Scientist: The starting design is a 92-residue minibinder against a histidine phosphatase family protein from Acanthopleuribacteraceae.

Target: MRFMMLLMMAMGIWVQAGEVTLVYLVRHAEKVDSSDDAGLTEAGQARADKLATFFSRIPLAGVYATEYKRTQLTAAPVAKVAGQSVTVIGAREAGSLVKAVHAAKGKALFVAGHSNTVPQLIEMLGGPEVHIDHADYDNLFLLMIHDDRAVLQNFRFTP

Starting binder: MKTKKEYFKEFLDYAFGYAKVVRAIVSTDEDDEEELKKLRKKAKELGDEIKKLAKLAGISEEEAKKYKIFIILIVFMFDSDEEAYEVVKKQL

Co-folded model of the target and the binder:
């Protein structure tokens, strides 16, 4: 039974006709240092606040971050304007995020991740290969999922 | 001279290796630029081989992408690589 569900998921089980799932993905905003518990710089905080302004009129069914403080701080202003709490899914638990996306068919989600995890999440969701340079914080990805196909848009987002 | 079935088995083996590299990438500190560069290079090399093997096995590019994504999801879902590999073999 689990094998059938997994195979159906991999073969495009989200084929519930007419529904488009929207997944917005960002790398966390600028961090103060390389520590695991690093917060955001002043520029990073301004970026997070501007993201919240962008999403203030976009209905979101969920807002996700990893266990790292920097992703949660990036997501928190967006979650607030969306009337959501930040849901934590570990950076290594990409499969759990993919499940959450499939469960949210026809809805829109926001994801704050890392320069190494966001490209892999996009691929796991059926999107194209992308790369985020280590110094690049200006990507706002939108993955549009319909049936077994995914189309990616990248909005450059400079605060 | 290999059969299409033998090429398909090689395709699955390389796709499993690719999925393990994907797991390594997401598990590596994003600031470890040197290690991530090595892992991304390995992922590209495996990806190129997967495309060649899929063609030899008679699998379309679209089908190969779906198999690759499925194998990635299995690797993330199971506690051990041996368990994940047995699942892949049983389903495909």

How does it sit?

Colleague: The structures are computed, and every verdict on binding is likewise a prediction from a model, with nothing measured. The binder's first helix lies against target Gln120 and Glu123, and its third covers target Ala94, Val98 and Met124. In the loop after the first helix, binder Glu30 forms salt bridges with target Arg27 and Arg70 and hydrogen bonds with target His28, His114 and Ser115. The second helix reaches target Asn116, His131 and His134.

Scientist: With that as the reference, what do p.Glu30Arg and p.Leu73Met do?

Colleague: The design ranks far worse, and the model cannot place it reliably. Binder Leu73 rests against target Val98 in the reference, and methionine keeps that nonpolar character. Reversing the loop's charge beside the target's arginines seems more disruptive, though the replacements aren't separated.

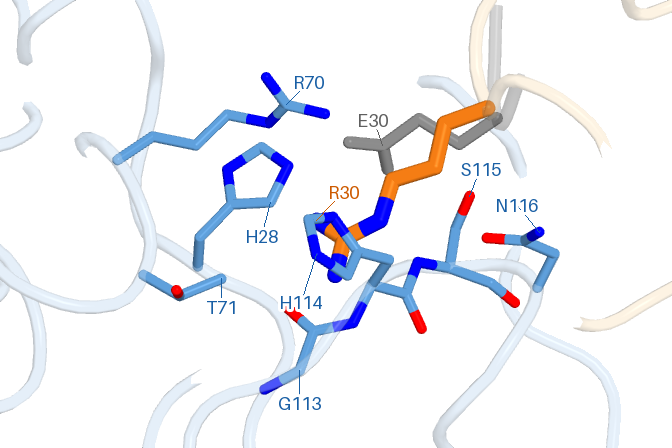
Here p.Glu30Arg is overlaid on the earlier pose near target His28, Arg70 and His114, with the old side chain gray, the new one orange and target residues blue. Throughout, dashed lines are the polar contacts of just the one model drawn; the text goes by what most predictions agree on, which may be fewer bonds.

Scientist: What about p.Val22Ser, in the first helix?

Colleague: It ranks better and becomes the reference. Valine only leans against target Gln120, whereas serine hydrogen-bonds to it. A small hydroxyl plausibly suits that polar amide better than methyl groups do.

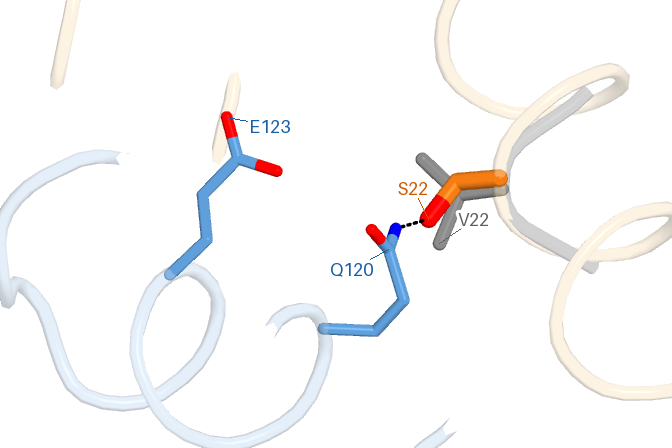
The p.Val22Ser replacement is shown with target Gln120 and Glu123.

Scientist: And p.Tyr18Arg with p.Leu73Asn?

Colleague: That is a far better predicted binder, so both carry forward. Binder Tyr18 hydrogen-bonds to target Glu123, while arginine forms salt bridges with both Glu123 and Glu129. Binder position 73 trades its nonpolar contact with target Val98 for a hydrogen bond to the backbone of target Met124. Either could explain the gain, which comes despite some lost packing elsewhere.

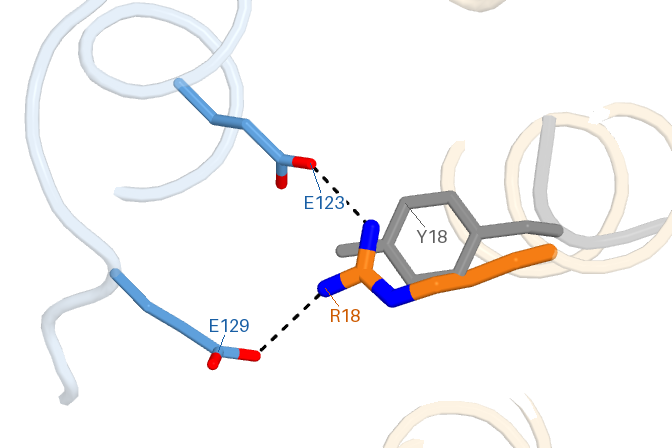
The p.Tyr18Arg replacement appears beside target Glu123 and Glu129.

Scientist: How do p.Asp29Asn and p.Glu30His fare in the loop?

Colleague: Far worse than the reference, with no dependable pose. Asparagine should relieve the like-charge pairing of binder Asp29 with target Asp36. But histidine cannot supply Glu30's negative charge to the target's arginines, which may outweigh any relief.

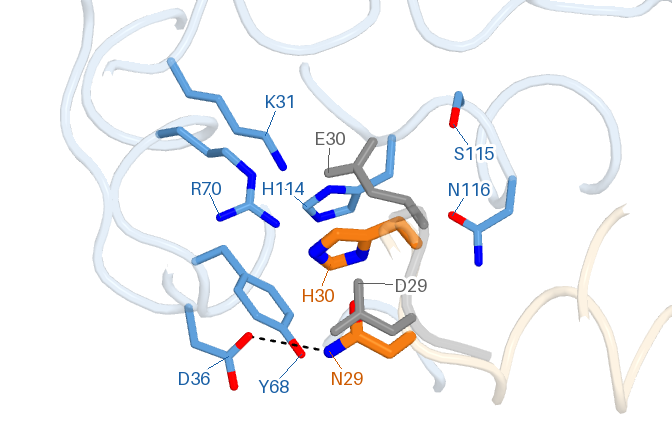
Both p.Glu30His and p.Asp29Asn are drawn with target Asp36, Arg70 and His114.

Scientist: What happens with p.Glu30Leu and p.Ile72Val?

Colleague: This design ranks far worse, and its placement is uncertain. Leucine offers neither charge nor side-chain hydrogen bonds to the polar pocket around binder Glu30. Valine also shortens the third-helix side chain that rests on target Met124, so the cost may be shared.

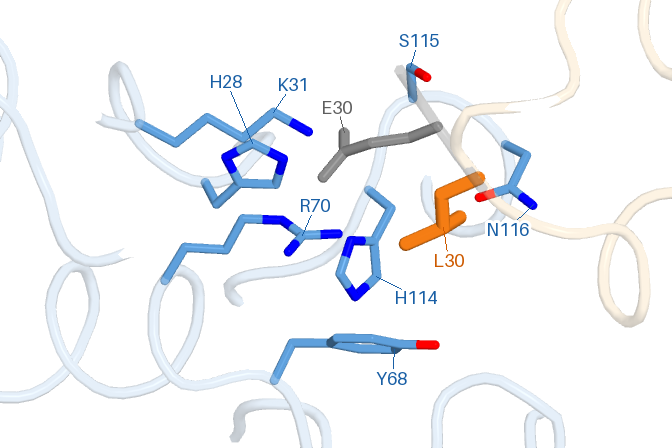
The p.Glu30Leu replacement is seen among target His28, Arg70, His114 and Ser115.

Scientist: And p.Glu33Thr with p.Ile72Lys?

Colleague: The ranking is about level, so the reference stays. In the binder's second helix, threonine lies against target His134 as glutamate does. Binder Lys72 keeps isoleucine's contact with target Met124, adding a hydrogen bond to target Gln120 and a salt bridge to target Glu123. The contacts don't explain why that brings no gain.

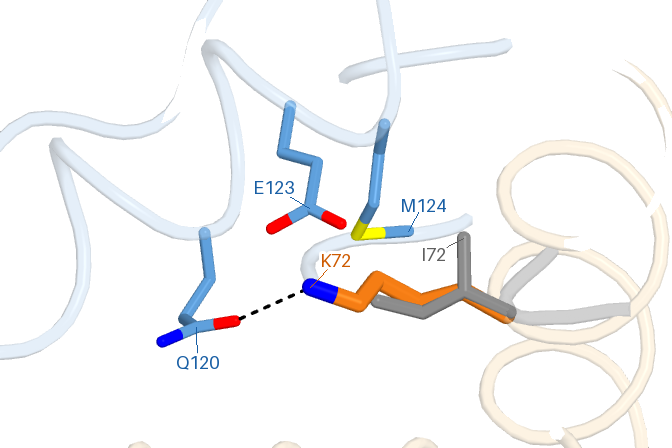
The p.Ile72Lys replacement is shown with target Gln120, Glu123 and Met124.

Scientist: What does p.Glu30Asp do alone?

Colleague: It makes a poorer predicted binder. Aspartate keeps the salt bridge to target Arg70 and the hydrogen bonds to target His28 and His114, but loses target Arg27 and Ser115. With the same charge and one carbon fewer, it suggests that reach matters in this pocket.

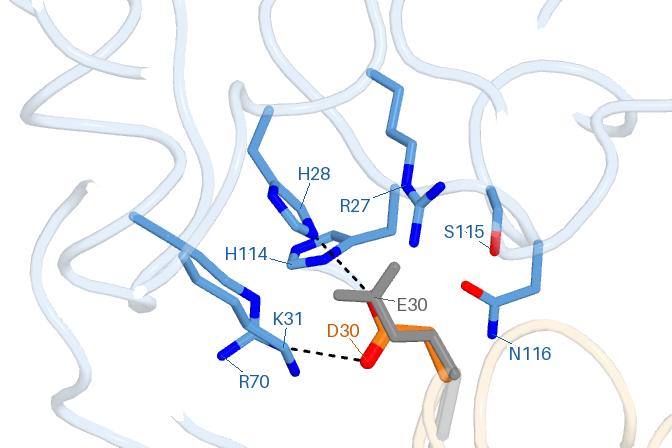
The p.Glu30Asp replacement appears with target Arg27, His28, Arg70, His114 and Ser115.

Scientist: How about p.Asp31Glu and p.Phe76Trp?

Colleague: Together they rank far worse. In the loop, binder Glu31 keeps aspartate's salt bridge to target Lys31 but drops its hydrogen bond to target His134. In the third helix, tryptophan keeps phenylalanine's contacts with target Ala94 and Met124 and also reaches target Arg92, which binder Ser27 stops resting against. The lost bond or crowding by the larger ring could be responsible.

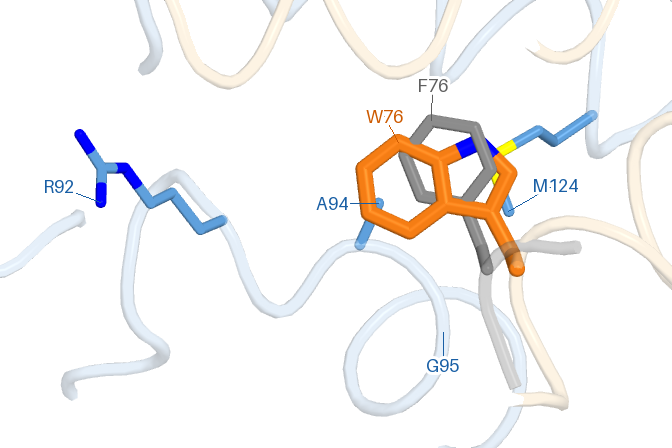
The p.Phe76Trp replacement is drawn beside target Arg92, Ala94 and Met124.

Scientist: What about p.Arg18Lys with p.Glu30Leu?

Colleague: It is a far poorer predicted binder, without a trustworthy pose. Lysine retains the positive charge facing target Glu123 and Glu129, while leucine removes the acid facing the target's arginines. Both Leu30 designs behave alike, which points toward the loop replacement.

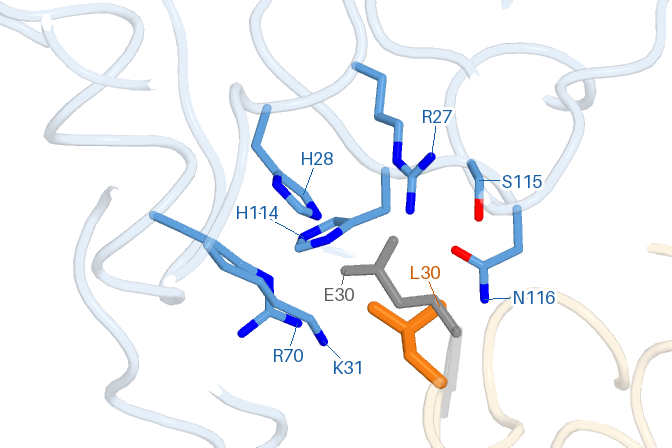
The p.Glu30Leu replacement is shown near target Arg27, Arg70 and His114.

Scientist: And p.Ser27Glu with p.Glu33His?

Colleague: The ranking hardly moves, and neither is kept. At the end of the first helix, binder Glu27 lies against target Arg92 as serine does and makes a backbone hydrogen bond, but forms no salt bridge. Binder His33 preserves the contact with target His134, so that position appears tolerant.

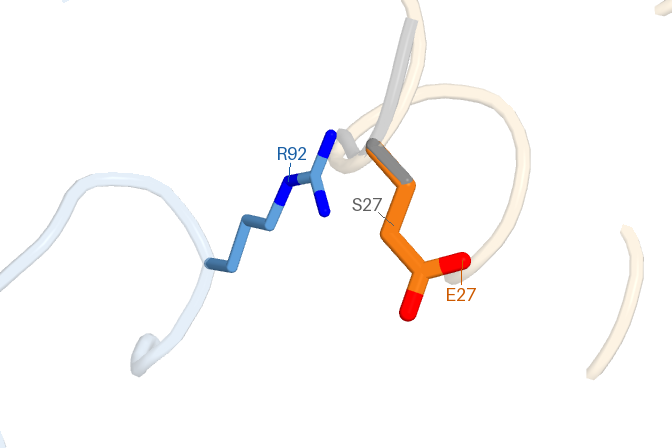
The p.Ser27Glu replacement appears next to target Arg92.

Scientist: How do p.Glu30Lys and p.Asp31Gln compare?

Colleague: They rank far worse, leaving the binding arrangement unresolved. The loop loses the acids that pair with target Arg27, Arg70 and Lys31. Adding a positive charge in these basic surroundings probably compounds the loss.

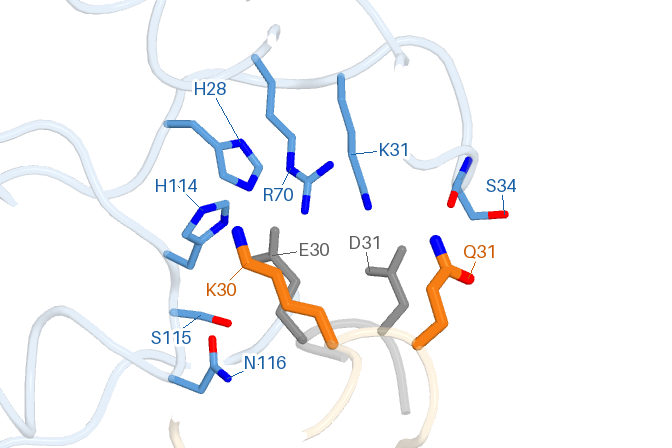
Both p.Glu30Lys and p.Asp31Gln are overlaid on the earlier pose near target Lys31, Arg70 and His114.

Scientist: What does p.Leu36Ile do in the second helix?

Colleague: It ranks much like the reference, which stays. Leucine sits against target Asn116, whereas isoleucine, branching nearer the backbone, only grazes it. Binder Arg40 gains hydrogen bonds to the backbone of target Ser115 and Ile132, perhaps compensating.

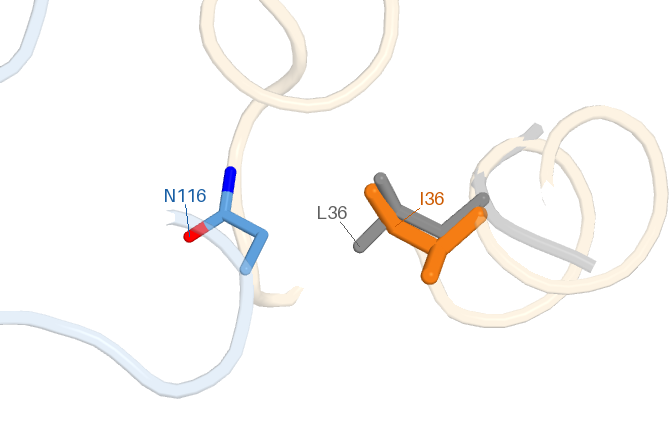
The p.Leu36Ile replacement is shown beside target Asn116.

Scientist: And p.Glu30Tyr with p.Ile72Lys?

Colleague: This ranks far worse, and the model settles on no reliable pose. Lys72 appears earlier in a design that ranks level, so suspicion falls on tyrosine. Its bulky, neutral ring is unlikely to reproduce glutamate's bonds in the target pocket.

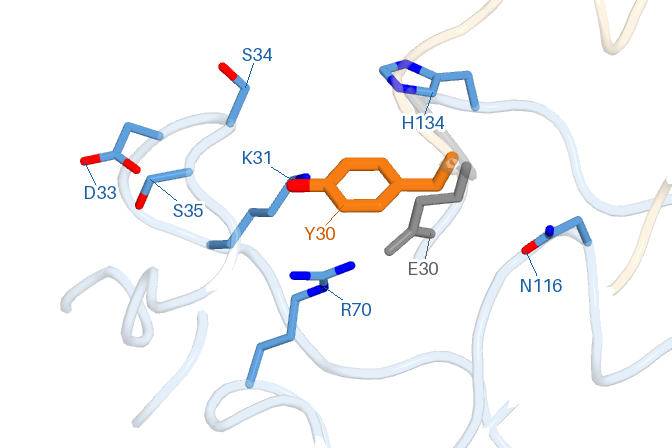
The p.Glu30Tyr replacement is overlaid on the earlier pose near target Lys31, Arg70 and Asn116.

Scientist: What comes of p.Arg18Tyr and p.Arg40Gln?

Colleague: The design is about as good a predicted binder as the reference, and is not adopted. Tyrosine swaps arginine's salt bridges for a hydrogen bond to target Glu123, and binder Gln40 only skims target His131, where arginine rests. Binder Lys68 now pairs with target Glu123 and Glu129, possibly standing in. So Arg18 may not be what drives the earlier gain alongside Asn73.

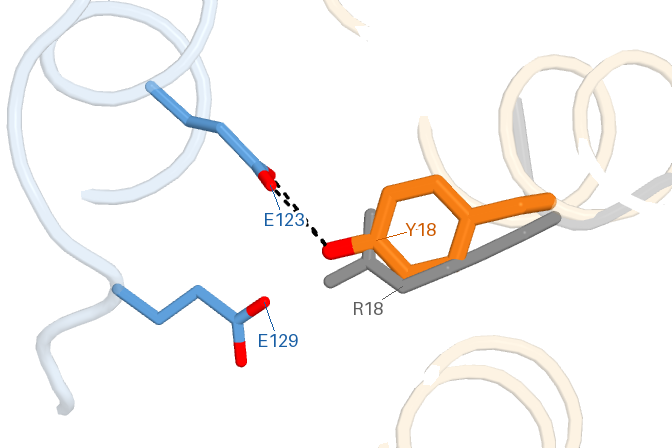
The p.Arg18Tyr replacement is drawn with target Glu123 and Glu129.

Scientist: And p.Arg18Tyr with p.Ser22Asn?

Colleague: That pair ranks worse. Tyrosine again hydrogen-bonds to target Glu123, while binder Lys68 picks up target Glu129. Asparagine keeps serine's hydrogen bond to target Gln120 and adds packing. The previous design hints that asparagine's extra bulk is the cost, but no replacement is isolated and the contacts don't settle it.

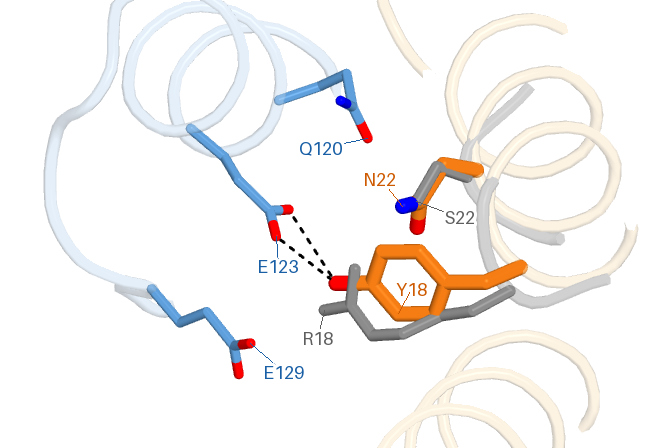
Both p.Arg18Tyr and p.Ser22Asn appear with target Gln120, Glu123 and Glu129.

Scientist: What about p.Ile69Val and p.Met77Glu, in the third helix?

Colleague: They rank far better, giving a new reference. Isoleucine rests on target Gly126, while valine only brushes that region, and binder Lys65 settles against the glycine. Methionine has no steady target contact, and glutamate just grazes target Lys99. Less crowding or a favorable charge might help, but such light contacts don't account for so large a gain.

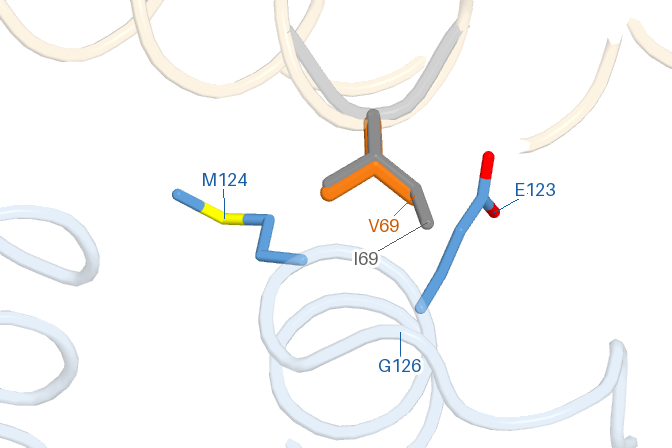
The p.Ile69Val replacement is shown near target Glu123, Met124 and Gly126.

Scientist: How do p.Lys65Glu and p.Glu77Trp do?

Colleague: The result is a poorer predicted binder. Binder Glu65 loses lysine's packing and hydrogen bond at the backbone of target Gly126, and only glances off target Gly127. Tryptophan lies against target Lys99 but removes the complementary charge. Either change could cost.

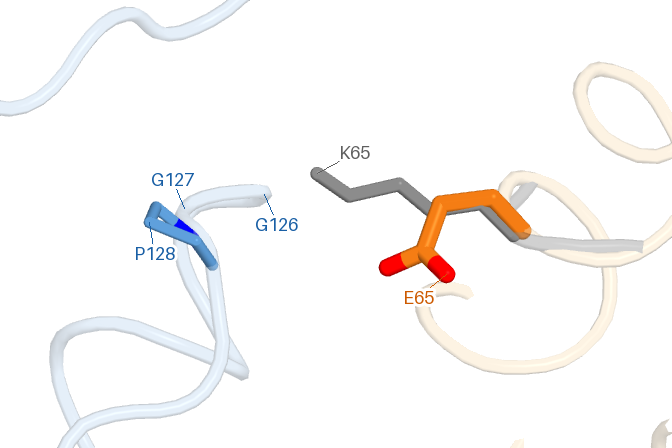
The p.Lys65Glu replacement appears beside target Gly126, Gly127 and Pro128.

Scientist: And p.Glu77Asp?

Colleague: It ranks about the same, so glutamate stays. Aspartate turns the faint contact with target Lys99 into a salt bridge, yet gains nothing evident, perhaps because water competes for both charges.

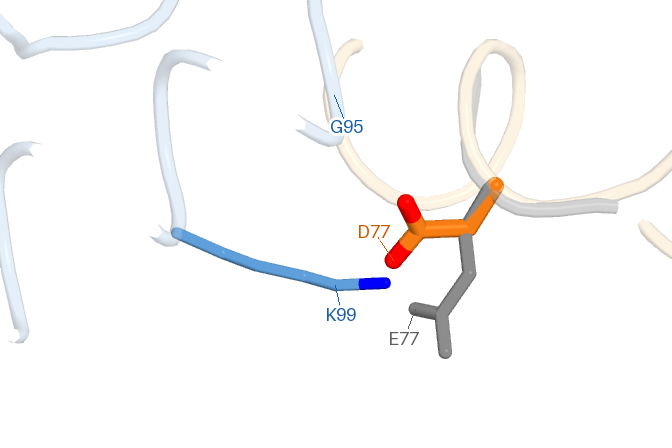
The p.Glu77Asp replacement is drawn with target Gly95 and Lys99.

Scientist: Which design is best overall?

Colleague: The one carrying p.Tyr18Arg, p.Val22Ser, p.Ile69Val, p.Leu73Asn and p.Met77Glu. It ranks far better than the start, with a confidently modeled interface.

Final binder: MKTKKEYFKEFLDYAFGRAKVSRAIVSTDEDDEEELKKLRKKAKELGDEIKKLAKLAGISEEEAKKYKVFIINIVFEFDSDEEAYEVVKKQL

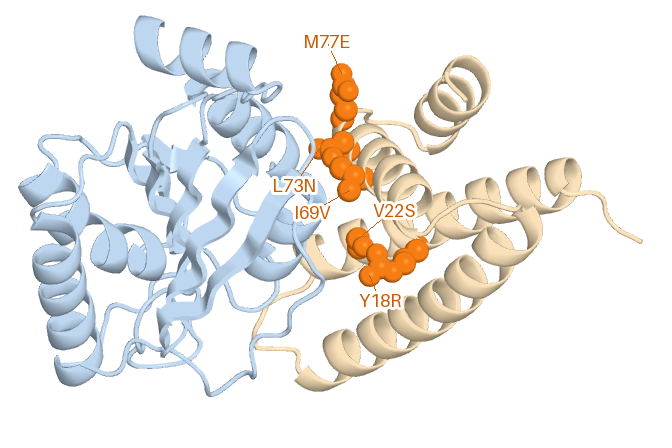
The whole final complex shows the target in pale blue, the binder in pale orange and side chains that differ from the start as orange spheres.

Scientist: So what does this target want from a binder?

Colleague: Above all, the predictions favor glutamate at binder position 30, with the charge and length to span target Arg27, Arg70 and Ser115. Aspartate ranks worse, and every design with a nonacidic residue there ranks far worse, though each carries a second replacement.

They also favor a small hydrogen-bonding serine at binder position 22, facing target Gln120. Binder Arg18 by the target's acidic patch and Asn73 by the backbone of target Met124 help as a pair, as do the smaller Val69 and an acid at 77, near target Lys99. Binder positions 27, 33 and 36 appear more forgiving.

The predictions argue against enlarging binder Asp31 and Phe76 together, or giving up Lys65 and the acid at 77 together. They also caution against adding contacts for their own sake, since an extra salt bridge can leave the ranking unchanged.